# A nanobody against an Aha1-like domain

The target is the Activator of Hsp90 ATPase homologue 1/2-like C-terminal domain-containing protein from Hyphomicrobiales.

Target sequence: MTRTLNAPRALVWKAWTEPEHIVRWWGPRNYTTKIIKQDVRVGGEWRYQQETPEGDAYVFIGKFLEVVEPEKLVNTFGVEGMFEDKTLVETHTFEERDGKTFYRSISRFDTIEERDGMVASGMEGGARESMDKLEELLADLQQA

Starting nanobody, numbered sequentially: EVQLVESGGGLVQAGGSLRLSCVASGILRKHGMLAWYRQPPGNERDWVATILGQYLFYADSVKGRFTVSRDNAKNTLYLQMNSLEPEDTATYYCWDRNRNIWGQGTLVTVSS

Predicted structure:
């Protein structure tokens, strides 16, 4: 997935790493997210509880594999207690261009081509809503 | 009240392909968790694949051969199975985790 964010890279990095921001944008609309752990360092754990409008709850878990502030995060991603504890690896890159941030994400076991863009196509629903909320948050933070 | 019905199972030669469908009688949750499981004859039910919002998860035994997808307009979950092997012989079940409901299953038999 790629997206141009109308914010400086330093602010986008804060939005990705600080719990007070993550709760405002992470997840589909009308879902609530609680940050249980957010230890942004190599080997650090992240853990978010998400609740659906219907009252279901999931615990998303992972570890940071690479942290290169403010340009790159690599983390594992899984759902606690499900899928035989299978995880995938997400790579997030941030490049500053003309006061904006060019964001790229790649989910891995496999290349995007190996999946025929299926991970990217799954992003059309929930990922789009999360990214839209992120842009709203970034706009709000810049209105001070 | 929401029911899941699998279809598309049958007898296929090794190396062949099948596409399974799981049709819901009601609206599936837009970003919900839907999965395929399979139960080989005489064995326990094993996880196969899951779609959760934008994310796809696969068991190692099916990775690269099976593809899970959904069509929200049709309230349908799919499993495309390619390069089938005799070990893929099982009854395949779909699961809506959000409602904790299962389909009744569709039998896939892969002959050598």
């Amino acid at each position: 997935m790629t997206r141009t964010l109308n914010a400086p890279r330093a602010l986008v990095w804060k939005a990705w790493t600080e719990p007070e921001h993550i709760v405002r944008w992470w997840g589909p609309r009308n879902y609530t997210t609680k940050i249980i752990k957010q230890d942004v360092r190599v080997g650090g754990e992240w853990r978010y509880q998400q609740e659906t409008p219907e009252g279901d709850a999931y615990v998303f878990i992972g570890k940071f594999l690479e942290v290169v502030e403010p340009e790159k995060l690599v983390n594992t991603f899984g759902v606690e207690g499900m899928f035989e504890d299978k995880t995938l690896v997400e790579t997030h890159t941030f490049e500053e261009r003309d006061g904006k941030t060019f964001y790229r994400s790649i989910s891995r076991f496999d290349t995007i081509e190996e999946r025929d863009g299926m991970v990217a196509s799954g992003m059309e629903g929930g990922a789009r809503e999360s990214m839209d909320k992120l842009e709203e948050l970034l706009a709000d933070l810049q209105q001070a | 009240e929401v029911q899941l019905v699998e279809s598309g199972g049958g007898l296929v030669q090794a190396g062949g392909s099948l596409r399974l469908s799981c049709v819901a009688s009601g609206i599936l949750r837009k970003h919900g968790m839907l999965a395929w499981y399979r139960q080989p004859p005489g064995n326990e039910r094993d996880w196969v694949a899951t779609i959760l919002g934008q994310y796809l998860f696969y068991a190692d035994s099916v990775k690269g051969r099976f593809t899970v997808s959904r069509d929200n307009a049709k309230n349908t979950l799919y499993l495309q199975m390619n390069s089938l092997e005799p070990e893929d012989t099982a009854t395949y079940y779909c699961w809506d985790r959000n409602r904790n409901i299962w389909g009744q299953g569709t039998l896939v038999t892969v002959s050598s």

All structures and binding effects described here are predicted by computation, not measured.

## The binder's CDR2 and CDR1 loops

Step 1 applies F57->E/Y58->N to CDR2, and the model finds binding less likely. Aromatic side chains give way to polar ones, but neither this variant nor the start is placed reliably on the target, so contacts cannot explain the decline.

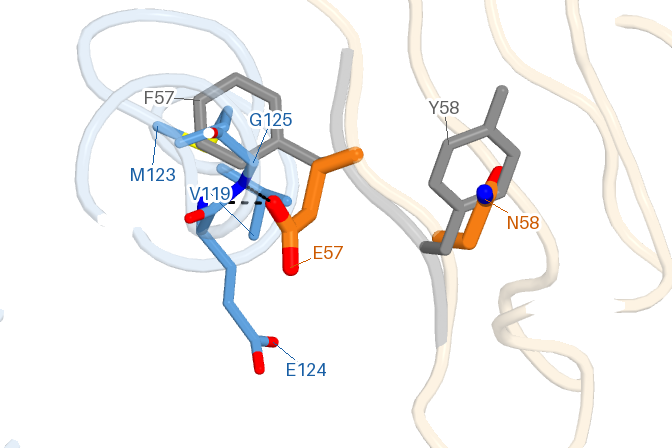
F57->E/Y58->N near target V119, M123 and E124, with the old binder laid onto the new pose (old side chains gray, new ones orange, target residues blue). Dashes in these pictures mark polar contacts in a single prediction; only those that persist from model to model count as bonds in the text.

Step 2, Y55->T in CDR2, also lowers the predicted chance of binding. With the pose still uncertain, the role of the lost ring is unknown.

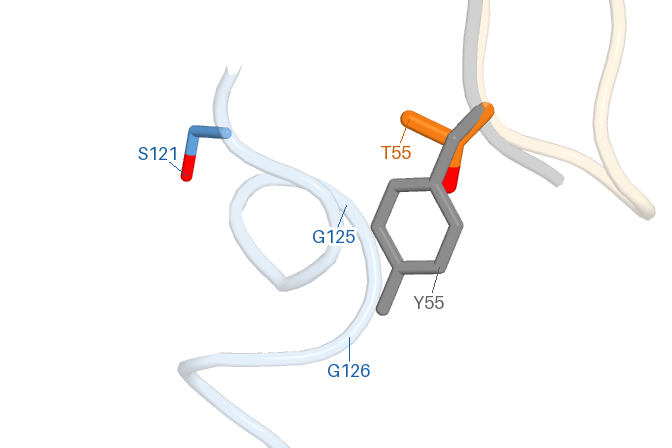
Y55->T near target S121, G125 and G126, with the old binder laid onto the new pose.

Step 3 spans both loops with H31->D/M33->L/Q54->G and is less likely to bind, by the model. There are again no dependable contacts to interpret, and the starting nanobody remains the current lead.

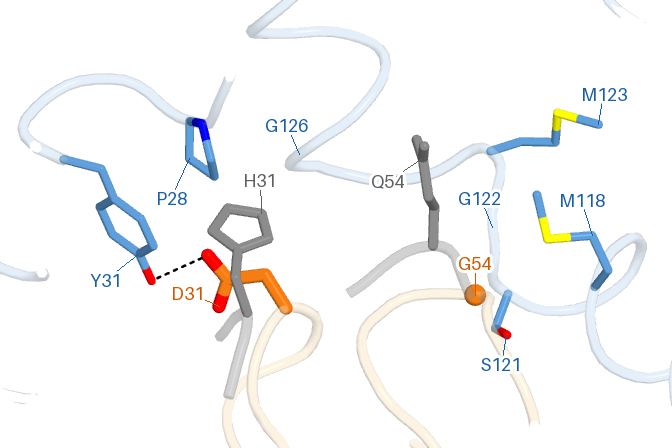
H31->D/Q54->G near target P28, Y31, M118 and M123.

Step 4 makes K30->D in CDR1, which the model rates more likely to bind, and this becomes the current lead. A credible pose now emerges, yet binder D30 makes no lasting contact with the target, leaving the benefit of the charge reversal unexplained.

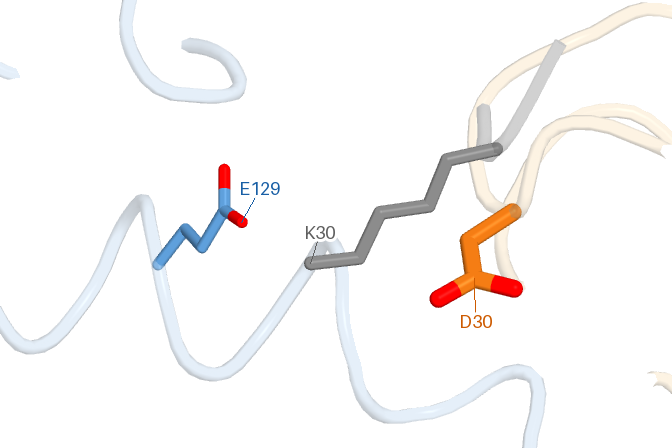
K30->D with target E129.

## The surface around target Y58 and M82

Step 5 combines M33->V/Y58->D/N98->S, and predicted binding becomes less likely. In the current lead, binder M33 lies against target Y58, M82 and F83, binder Y58 rests on target E114, and N98 of CDR3 hydrogen-bonds to target Y58. The variant has no reliable pose. Its shorter side chains may fail to reach these partners, though no single substitution can be blamed.

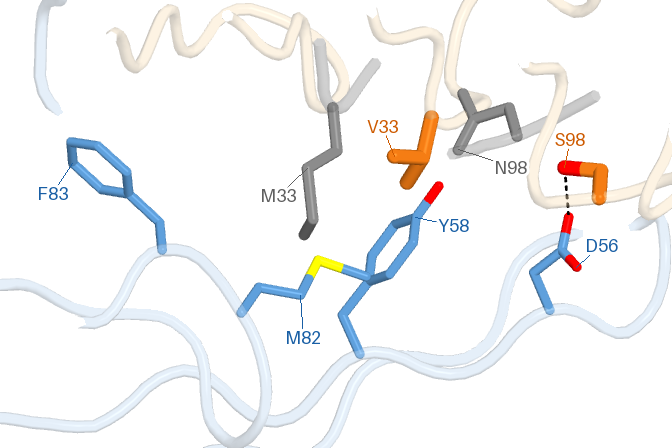
M33->V/N98->S near target D56, Y58, M82 and F83.

Step 6 tests M33->W alone; the model finds it more likely to bind, and it is kept. The tryptophan retains target Y58 and M82 and exchanges F83 for V79 and G81. Binder R29 gains a salt bridge to target D56, binder L52 meets target Y58, and binder T50 moves from target F83 to M82. Binder Y55 loses its hydrogen bond to target E90, and binder W95 leaves target M82. The broad indole probably covers this largely nonpolar patch better than a slender methionine.

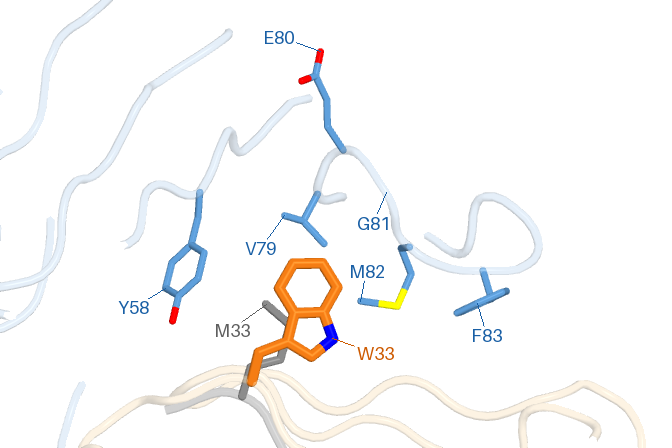
M33->W among target Y58, V79, G81, M82 and F83.

## CDR2 against the target's helices and strands

Step 7 introduces Y58->K, making the binder less likely to bind in the model. The tyrosine only grazes target K86 and E114, whereas lysine forms salt bridges with target D110 and E114. However, the pose shifts: binder W33 and T50 take up target F83 while losing G81 and M82, respectively, and binder L52 leaves target V79. Binder Y55 regains its hydrogen bond to target E90. The altered packing may cost more than these polar contacts return.

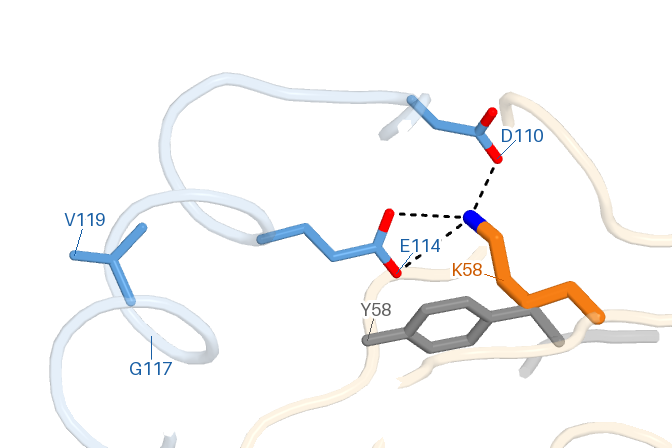
Binder Y58->K near target D110 and E114.

Step 8 pairs G53->M/Y55->K, and the modelled likelihood of binding rises, giving a new current lead. Where glycine has no persistent contact, M53 reaches target P28 and F60. K55 gives up the tyrosine's contact with target F60, keeps F77 and L88, and adds a salt bridge to E90. Lysine plausibly suits this spot because its hydrocarbon stem can cross nonpolar residues to reach an acid, but the two substitutions' contributions cannot be separated.

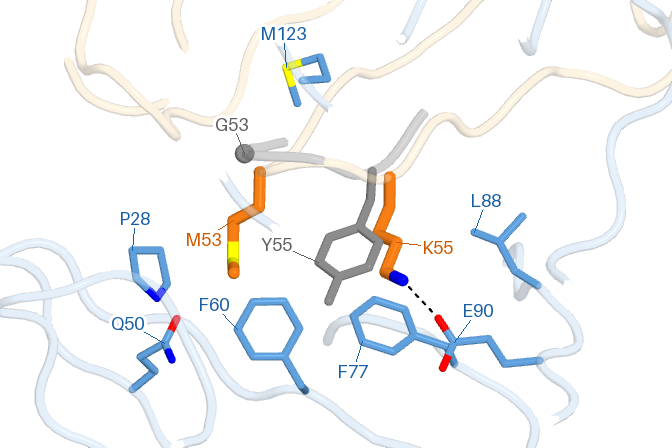
G53->M/Y55->K with target P28, F60, F77, L88 and E90.

## Binder position 33 and the nearby backbone

Step 9, W33->F, is far less likely to bind, by the model. Phenylalanine still touches target Y58 and M82 but misses V79 and G81, and binder T50 loses target M82. An aromatic ring alone seems insufficient; the reach of the indole appears to matter.

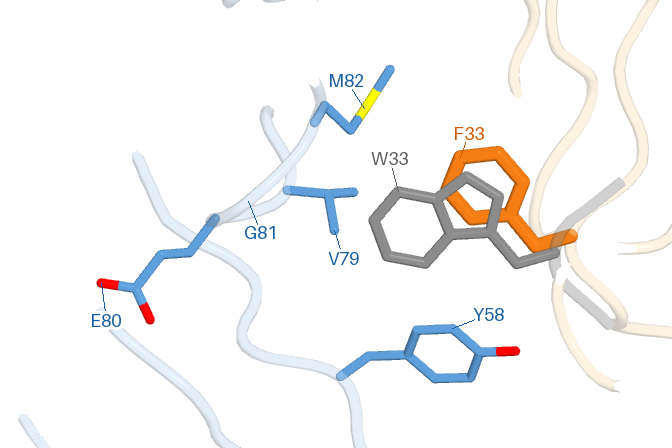
W33->F beside target Y58, V79, G81 and M82.

Step 10 brings G32->P/A59->P, and the predicted chance of binding drops sharply. In the current lead, binder G32 only brushes target Y58, as binder A59 does target E84 and K86. The variant can no longer be placed with confidence. Proline restricts the backbone and removes an amide hydrogen, so either substitution might distort its loop.

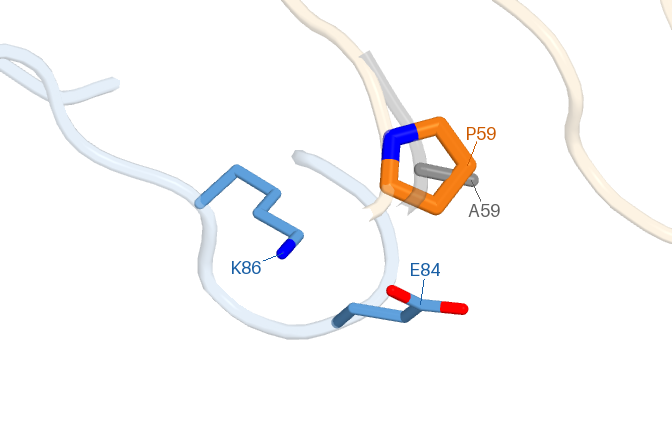
A59->P near target E84 and K86, with the variant laid onto the earlier design's pose.

## The region of target P28 and M123

Step 11 makes Q54->G in CDR2 and leaves binding about as likely, by the model. Glutamine's packing against target M123 disappears, while glycine lightly touches target M118 and binder L56 settles against that same residue. These changes may offset each other, and the current lead keeps Q54.

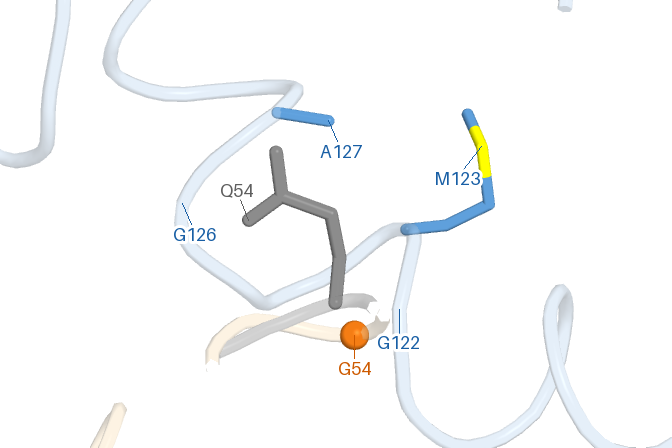
Q54->G near target M123, G126 and A127.

Step 12 tries H31->Y/Q54->G, which the model judges less likely to bind. Position 54 changes contacts as before. In CDR1, histidine lies on target P28 and Y31, while the new tyrosine lies on target P28 and G126. Since Q54->G alone is roughly neutral, the tyrosine is the likelier cause, perhaps because its larger ring fits less well.

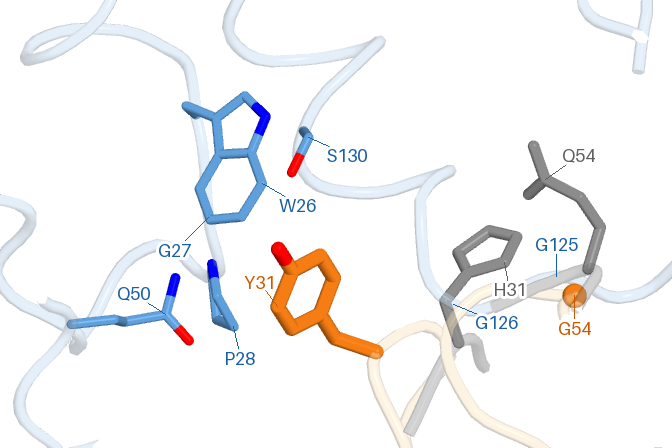
H31->Y/Q54->G near target W26, P28 and G126, with the old binder laid onto the new pose.

With H31->D/W33->L in step 13, modelled binding is far less likely. Aspartate keeps target P28 but loses Y31 and sits near the like-charged E129. Leucine touches only target F83, abandoning the tryptophan's patch. Binder R29 loses target E54 and D56, and binder T50 slips from target M82 to F83. New contacts of binder L56 and K63 with target M118 and E114 do not appear to compensate. Charge repulsion and lost packing may both contribute.

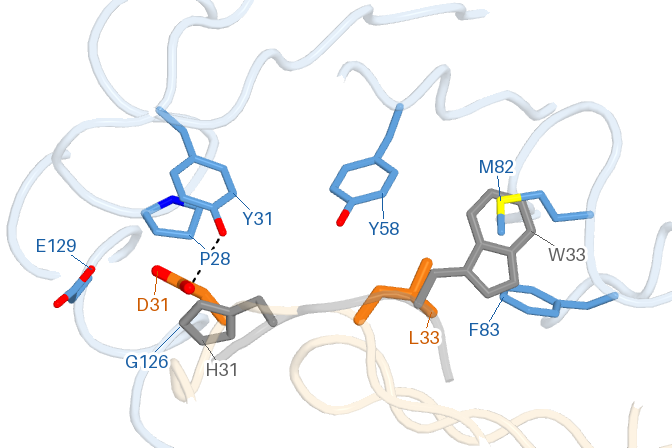
H31->D/W33->L with target P28, Y58, M82, F83 and E129.

## The target's K86 loop and E114 helix

Step 14 combines D30->K/Q54->L/F57->W; binding is more likely by the model, and all three enter the current lead. L54 extends from target M123 to G126 and A127, a nonpolar helical surface suited to leucine. W57 keeps phenylalanine's contacts with target F77, M82, K86, T87 and L88, adds V79, and hydrogen-bonds to the K86 backbone, which a phenyl ring cannot do in the same way.

Elsewhere, binder M53 gains target Y31 as binder H31 loses it, binder L56 meets target M118, and binder W47 leaves target E84. Binder R70 makes a backbone hydrogen bond to target S121. The restored K30, like the aspartate, has no stable contact. The CDR2 substitutions offer the more visible explanation, but none is tested alone.

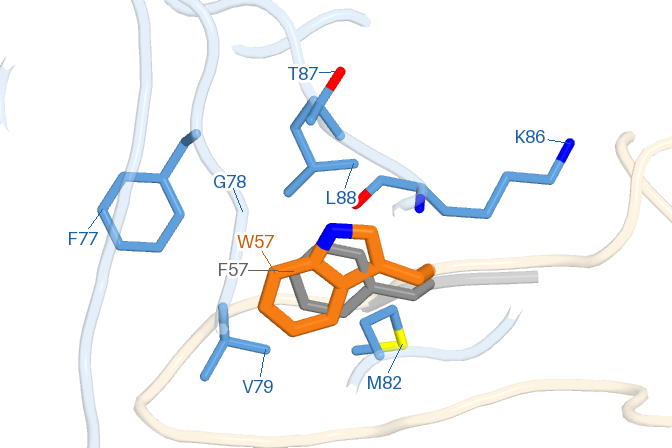
F57->W among target F77, V79, M82, K86, T87 and L88.

Step 15 revisits Y58->K, and the predicted likelihood of binding is about unchanged, so the tyrosine stays. Packing on target E114 gives way to salt bridges with target D110 and E114. Binder R29, I51 and L56 gain packing on target D56, M118 and E114, respectively, but binder M53 loses target Y58 and F60, and binder L54 loses target G126. As in step 7, the salt bridges come with lost packing elsewhere, which may cancel their benefit.

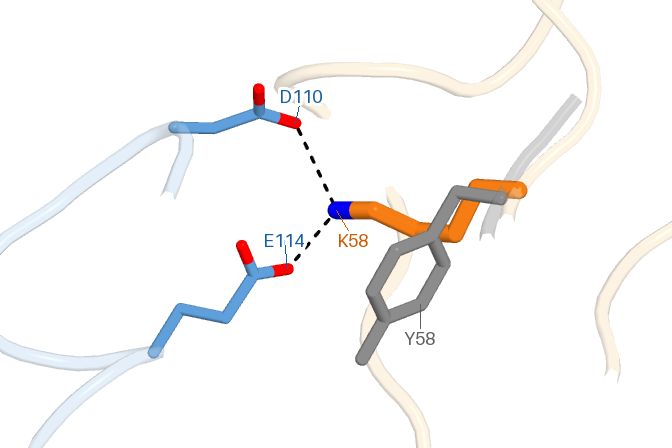
Binder Y58->K with target D110 and E114.

## The whole interface

The best design is that of step 14, which has a confidently predicted interface and is far more likely to bind than the start, by the model. It carries M33->W/G53->M/Q54->L/Y55->K/F57->W, with position 30 back at lysine.

Final sequence: EVQLVESGGGLVQAGGSLRLSCVASGILRKHGWLAWYRQPPGNERDWVATILMLKLWYADSVKGRFTVSRDNAKNTLYLQMNSLEPEDTATYYCWDRNRNIWGQGTLVTVSS

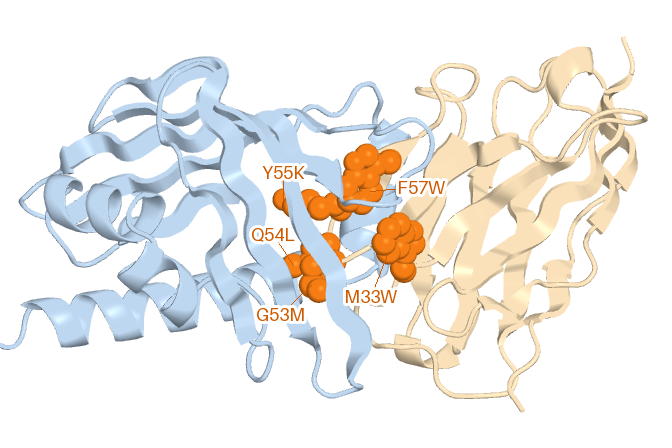
The final complex, with the target pale blue, the binder pale orange and side chains that differ from the start as orange spheres.

The predictions favor a broad nonpolar contact built from CDR1 and CDR2. The clearest preference is tryptophan at binder position 33, spanning target Y58, V79, G81 and M82. The CDR2 preferences rest on combined substitutions: methionine at 53 against target P28 and F60, leucine at 54 along the helix at target M123, lysine at 55 reaching target E90, and tryptophan at 57 pairing wide packing with a hydrogen bond to the target K86 backbone.

Around this core, the favored design keeps binder H31 on target P28 and a polar rim. Binder R29 and N98 engage target D56, while framework D60 and K63 pair with target K86 and D110.

The predictions disfavor smaller side chains at binder position 33 and, with less certainty about the individual substitutions, aspartate or tyrosine at 31 and prolines at 32 and 59. They give no reward for lysine at 58, which suggests that new salt bridges at the rim are not worth disturbing the central packing.